Reading a nanobody interface, one mutation at a time

Our starting design is a nanobody that sets all three of its binding loops, the CDRs, against strands and a helix of a bacterial acetolactate synthase small subunit. Every structure and binding effect here is a computed prediction, not an experimental finding.

The target: MSETPNQSVLRLTVKNHPGVMSHVCGLFTRRSYNLEGIMVRPLQRTKSEHSRMWLLVNEEDKLEQIISQTSKLVDVMDVEQHAVAGSVFEETDGFFGG

The starting binder: QVQLVESGGGLVQPGGSLRLSCAASGFTFKYSMMTWVRQAPGKGPEWIAVIDIDGNTERTDSTKGRFTISRDNAKNTLYLQMTSLKPEDTALYYCAKDYDFDGRFKYRGPGTQVTVSS

Predicted structure:
Amino acid sequence: MSETPNQSVLRLTVKNHPGVMSHVCGLFTRRSYNLEGIMVRPLQRTKSEHSRMWLLVNEEDKLEQIISQTSKLVDVMDVEQHAVAGSVFEETDGFFGG
Amino acid sequence: QVQLVESGGGLVQPGGSLRLSCAASGFTFKYSMMTWVRQAPGKGPEWIAVIDIDGNTERTDSTKGRFTISRDNAKNTLYLQMTSLKPEDTALYYCAKDYDFDGRFKYRGPGTQVTVSS
């Protein structure tokens, strides 16, 4: 029986500056923490200066450490942990599987 | 359960100062961007200021720098320091969580009334 890891979604509010996604991905790379999915959308429909990011992650022993370090990245304004149920990753699962 | 409770409002004369507080519970305050919003009678909500988890702030131009948002993560408390108050600042002031920069909030408190009058 194969094991499926428990997962969480980290929701970030960020300033929409060049390089913010690279800083987030770079942090995860430096910590050898895999990003299983990433979604980024501007918060306003028109000229948004802010975006929201959703990061799909496996729940590993260092999850709380990575949350703390993500919160310290430049341009990251908040970080929340959410369930996968009801998230964009659950809602789009069939889209990407098909 | 997210709870936000504001205090510090009241009646003040023009030119006066007030400091509003917002006590927060039910979430990890230090990882949350927090926001002050006001709503005057007969008007829609007006965003005032936001403070991120590093203490960086953004604020509306309409208050012309007279209001300063701050936070104390050890006390799970958000503040709004208001100075040089004017009658047009009369409104219900409330703190909010999950502001989307498009006028929407997922959570807010009941608010504290600020009335600026002679």

Numbering runs sequentially along each chain, with no antibody scheme. In the binder's CDR1, Tyr31 lies against the target helix and Met33 against the strands. CDR2 gathers around target Met77, while in CDR3, Lys97 and Asp98 form salt bridges with target Glu80 and Arg11. Each round makes one mutation in the incumbent, the best binder so far.

We begin with M33A. Binder Met33 rests on target Thr13, Met77 and Asp78. Does the variant bind more tightly than the incumbent?

Prediction: No; binding is far weaker, and no reliable pose emerges. Alanine probably leaves a gap where methionine reaches across to the strands.

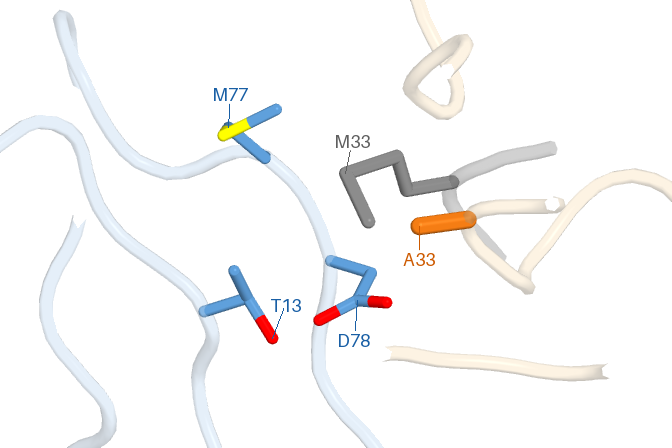
M33A beside target Thr13, Met77 and Asp78, with the old side chain gray, the new one orange and target residues blue. Here and below, any dashes link polar atoms that lie close in one sampled model; the text follows the consensus of the predictions, so the two can differ.

Binder Ile53 touches target Ser71, Met77 and Asp78, and shares a backbone hydrogen bond with Met77. Does I53L strengthen the binder's hold?

Prediction: Yes, it strengthens binding, and I53L is carried forward. Leucine keeps the same contacts, while binder Tyr31 loses touch with target Ser68. The contacts do not explain the gain; perhaps moving the side chain's branch away from the backbone eases the fit.

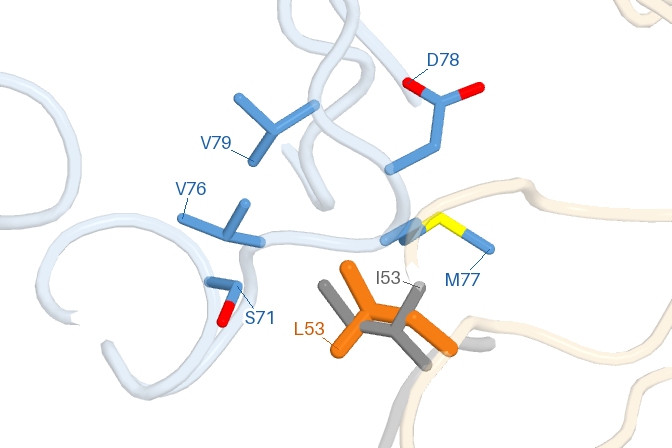
I53L with target Ser71, Met77 and Asp78.

Binder Tyr31 now leans on target Ile67 and Ser71, its backbone hydrogen-bonded to that of Val79. Is binding diminished in the Y31V variant?

Prediction: Yes, greatly, and the binder cannot be placed with confidence. Valine is hydrophobic, but likely too short to cover the helix as a ring does.

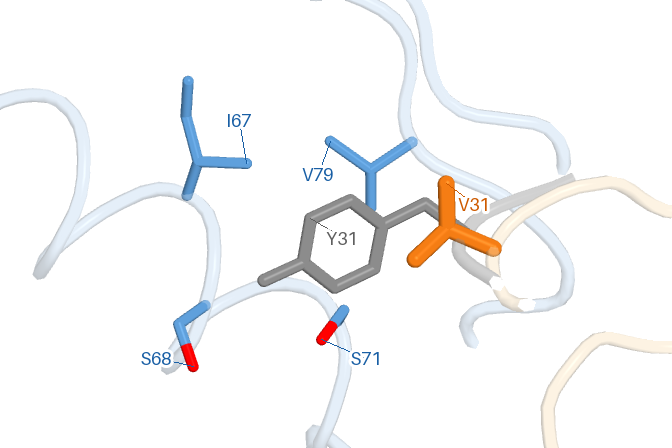
Y31V with target Ile67, Ser68, Ser71 and Val79.

Binder Asp98 pairs with target Arg11, but also sits near the negative charges of target Asp78 and Glu80. Does the D98S variant bind more tightly?

Prediction: No; binding is much weaker, with no dependable pose. Losing the salt bridge apparently costs more than any relief from repulsion repays.

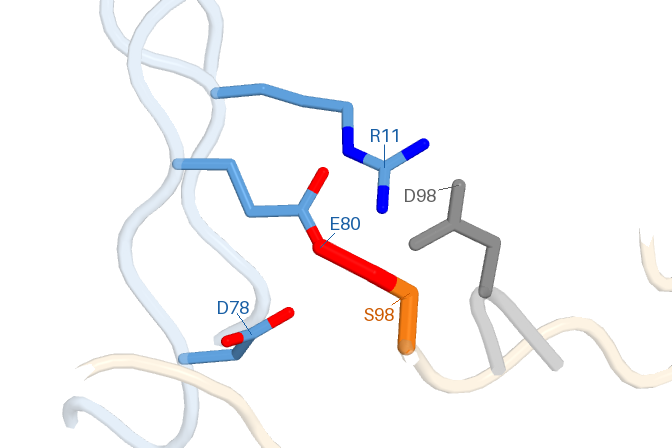
D98S with target Arg11, Asp78 and Glu80.

Binder Tyr99 uses its backbone to hydrogen-bond with target Arg52. Does Y99T strengthen the hold on the target?

Prediction: No, binding gets far weaker, and the pose becomes uncertain. Threonine could offer the same backbone bond, so that contact alone cannot explain the loss. The side chain may help shape CDR3.

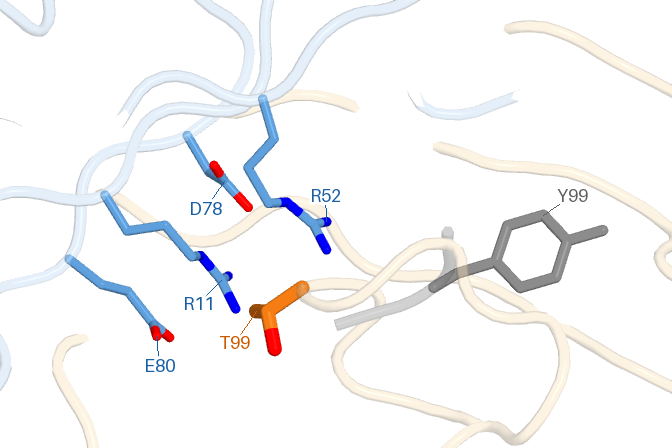
Y99T laid onto the incumbent's pose, with target Arg11, Arg52, Asp78 and Glu80.

Binder Phe101 lies against target Gln44 and His50, and its backbone hydrogen-bonds to Gln44. Is binding diminished by F101G?

Prediction: Yes, severely, and no convincing arrangement is found. Glycine removes the ring and makes the backbone more flexible, and either could contribute.

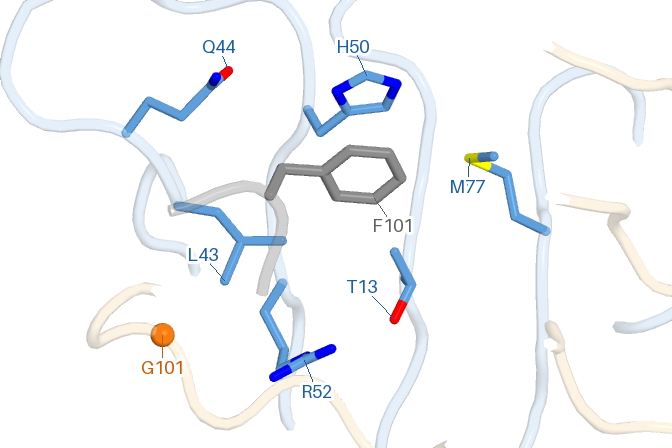
F101G laid onto the incumbent's pose, with target Gln44, His50 and Met77.

This round returns to binder Met33, on target Thr13, Met77 and Asp78. Does the M33F variant bind more tightly than the incumbent?

Prediction: No; binding is far weaker, without a trustworthy pose. Since both alanine and phenylalanine fare badly, the site seems to need methionine's reach in a slender, flexible form.

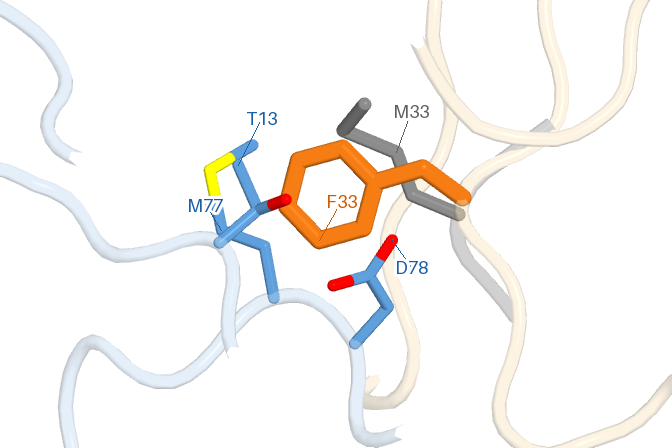
M33F laid onto the incumbent's pose, with target Thr13, Met77 and Asp78.

Y31F removes only the hydroxyl from binder Tyr31, which contacts target Ile67, Ser71 and Val79. Does it strengthen binding?

Prediction: No, binding gets weaker. Phenylalanine keeps the Ser71 contact and the backbone bond to Val79, but loses Ile67. Set beside valine's larger loss, this suggests that the ring does much of the work and the hydroxyl helps extend or position it.

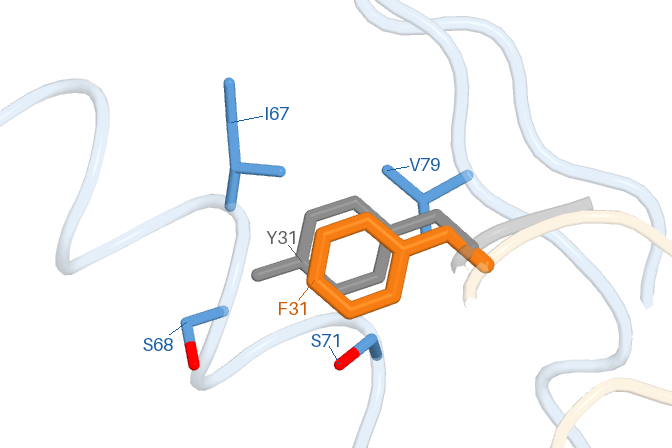
Y31F with target Ile67, Ser68, Ser71 and Val79.

In CDR2, binder Glu58 hydrogen-bonds to target His50. Is binding diminished in the E58M variant?

Prediction: Yes, sharply, and the binder's placement is left in doubt. Methionine has a similar length, but is presumably a poor substitute for a polar partner to the histidine.

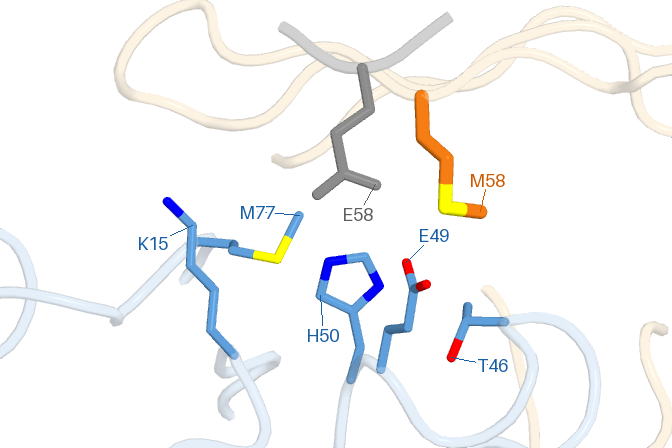
E58M with target Lys15, Glu49 and His50.

E58Q offers target His50 an amide in place of that same binder carboxylate. Does this variant bind more tightly?

Prediction: No; binding is weaker. Glutamine keeps the His50 bond, though binder Tyr99 loses its backbone bond to target Arg52. Hydrogen bonding seems to preserve some of what methionine gives up, with the negative charge probably adding something more.

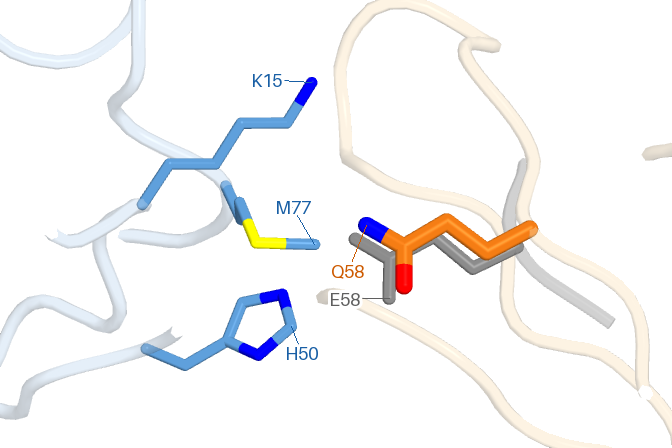
E58Q with target Lys15, His50 and Met77.

F101Y adds a hydroxyl to binder Phe101, the ring against target Gln44 and His50. Does it strengthen the binder's grip?

Prediction: No, binding gets weaker. The new ring meets target Arg41 and Leu43 instead, and the backbone bond to Gln44 disappears. Binder Tyr99 gains contact with Leu43 and a hydrogen bond to His50. The hydroxyl may push the loop into a less favorable arrangement.

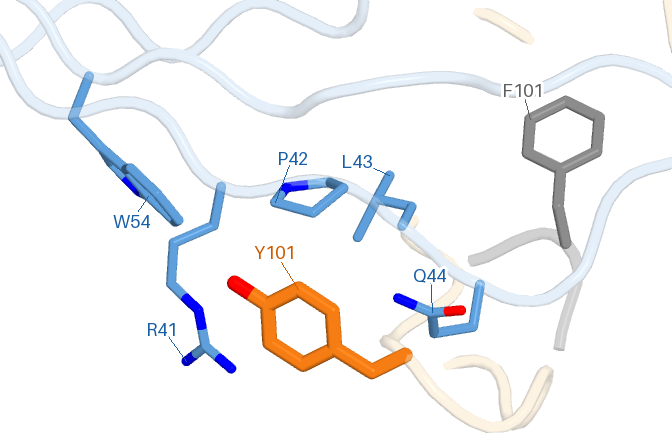
F101Y with the incumbent laid onto the new pose, showing target Arg41, Leu43 and Gln44.

Binder Leu53 nestles against target Ser71, Met77 and Asp78. Is binding diminished by L53S?

Prediction: No, it is about the same, and the incumbent keeps leucine. Serine retains the backbone pairing with Met77 and trades packing for hydrogen bonds to the backbones of Ser71 and Met77. Binder Tyr31 also gains a hydrogen bond to target Glu64 and contact with Ser68. These gains plausibly offset the lost packing.

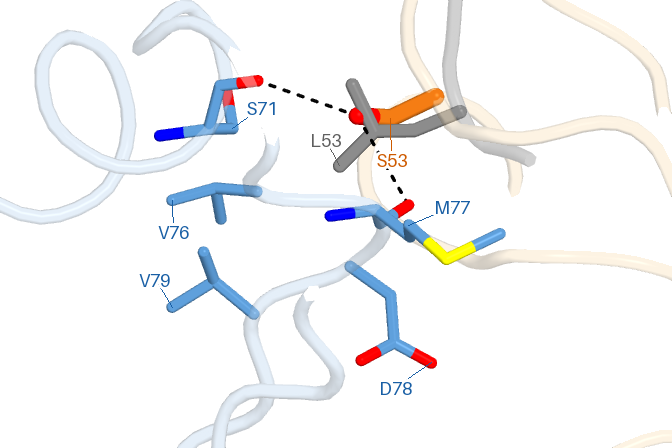
L53S with target Ser71, Met77 and Asp78.

D98K reverses the charge of binder Asp98, which bridges to target Arg11 near Asp78 and Glu80. Does the variant bind more tightly?

Prediction: No; binding is far weaker, and no credible pose remains. Lysine might suit the two acids, but like serine it cannot form the salt bridge to Arg11, which appears to be the deciding partner.

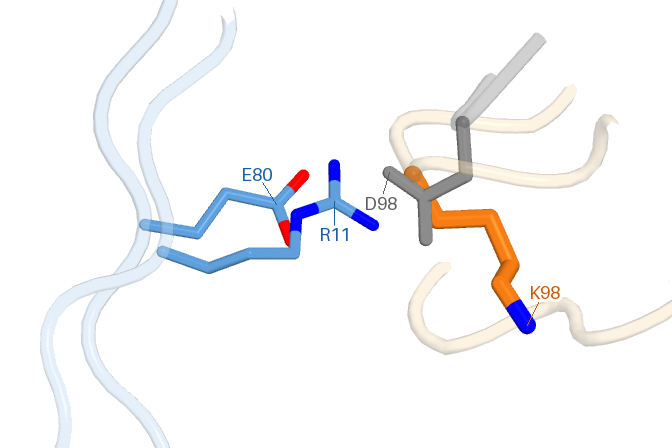
D98K with target Arg11 and Glu80.

Consider binder Tyr99 again, with its backbone bond to target Arg52. Does Y99L strengthen binding?

Prediction: No, binding gets weaker. Leucine keeps that bond and touches target Arg45. Binder Trp47 picks up target Thr46, while binder Phe101 leaves target His50 for Arg41 and Trp54. As with threonine, the inference is that tyrosine helps set the loop's shape, and the added contacts do not make up for disturbing it.

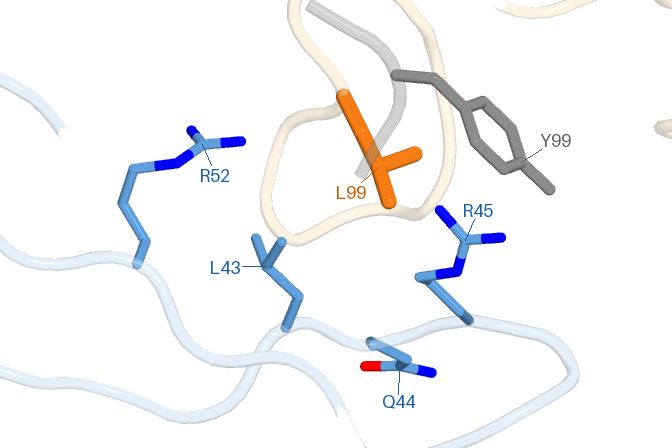
Y99L with target Leu43, Gln44, Arg45 and Arg52.

In CDR2, binder Asp54 only grazes target Ser71. Is binding diminished in the D54Q variant?

Prediction: No; it is enhanced, and D54Q is carried forward. Glutamine hydrogen-bonds to the target backbone at Ser71, Leu73 and Val76, where the helix gives way to a loop. Helix ends often expose carbonyl groups, so a longer, neutral side chain that can donate hydrogen bonds likely suits this spot better than aspartate.

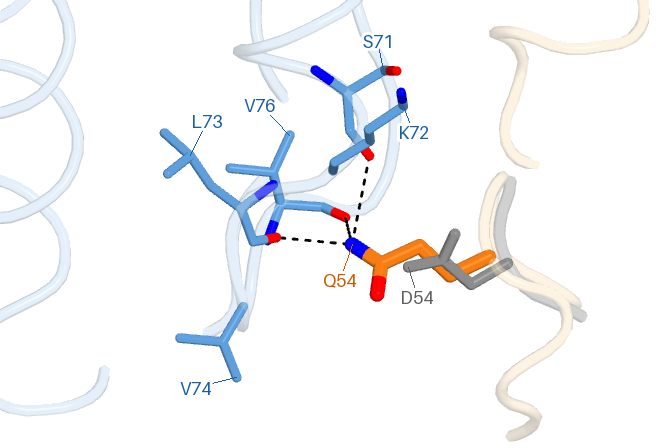
D54Q with target Ser71, Leu73 and Val76.

In this incumbent, binder Phe101 contacts target Met77 as well as Gln44 and His50. Does the F101A variant bind more tightly?

Prediction: No; binding is weaker. Alanine merely brushes target Leu43 and Arg45. Binder Tyr99 gains contact with Leu43, and binder Asp98 is no longer close to target Asp78, but neither change seems to compensate for the missing ring.

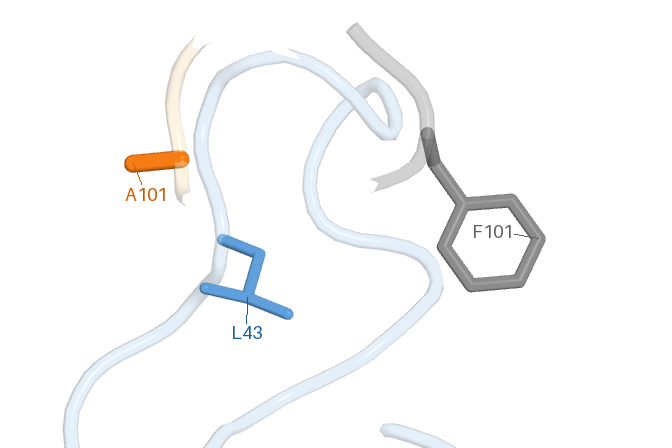
F101A with the incumbent laid onto the new pose, showing target Leu43.

The best design overall is I53L+D54Q. It is predicted to bind far better than the start, and its modelled interface carries moderate confidence.

Its sequence: QVQLVESGGGLVQPGGSLRLSCAASGFTFKYSMMTWVRQAPGKGPEWIAVIDLQGNTERTDSTKGRFTISRDNAKNTLYLQMTSLKPEDTALYYCAKDYDFDGRFKYRGPGTQVTVSS

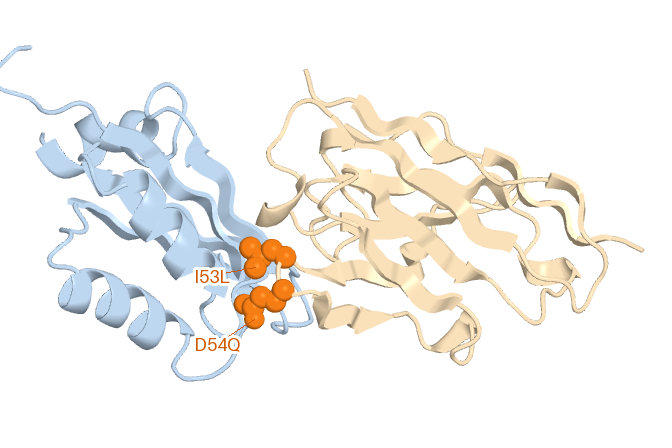
The whole final complex, with the target pale blue, the binder pale orange and the I53L+D54Q side chains as orange spheres.

So what does this target want from a binder? In CDR1, the predictions favor tyrosine at 31, hydroxyl included, against the target helix, and flexible methionine at 33 over the strands. In CDR2, they favor leucine or serine over isoleucine at 53, glutamine at 54 to reach the target backbone, and glutamate at 58 facing target His50. In CDR3, they favor aspartate at 98 for target Arg11 and phenylalanine at 101 against target Gln44, His50 and Met77. Tyrosine is also preferred at 99, perhaps for loop shape, since it makes no notable target contact in the final complex.

The predictions argue against shrinking the binder's aromatic residues, adding a hydroxyl at 101, making position 33 tiny or bulky, and removing the negative charge at 58 or 98.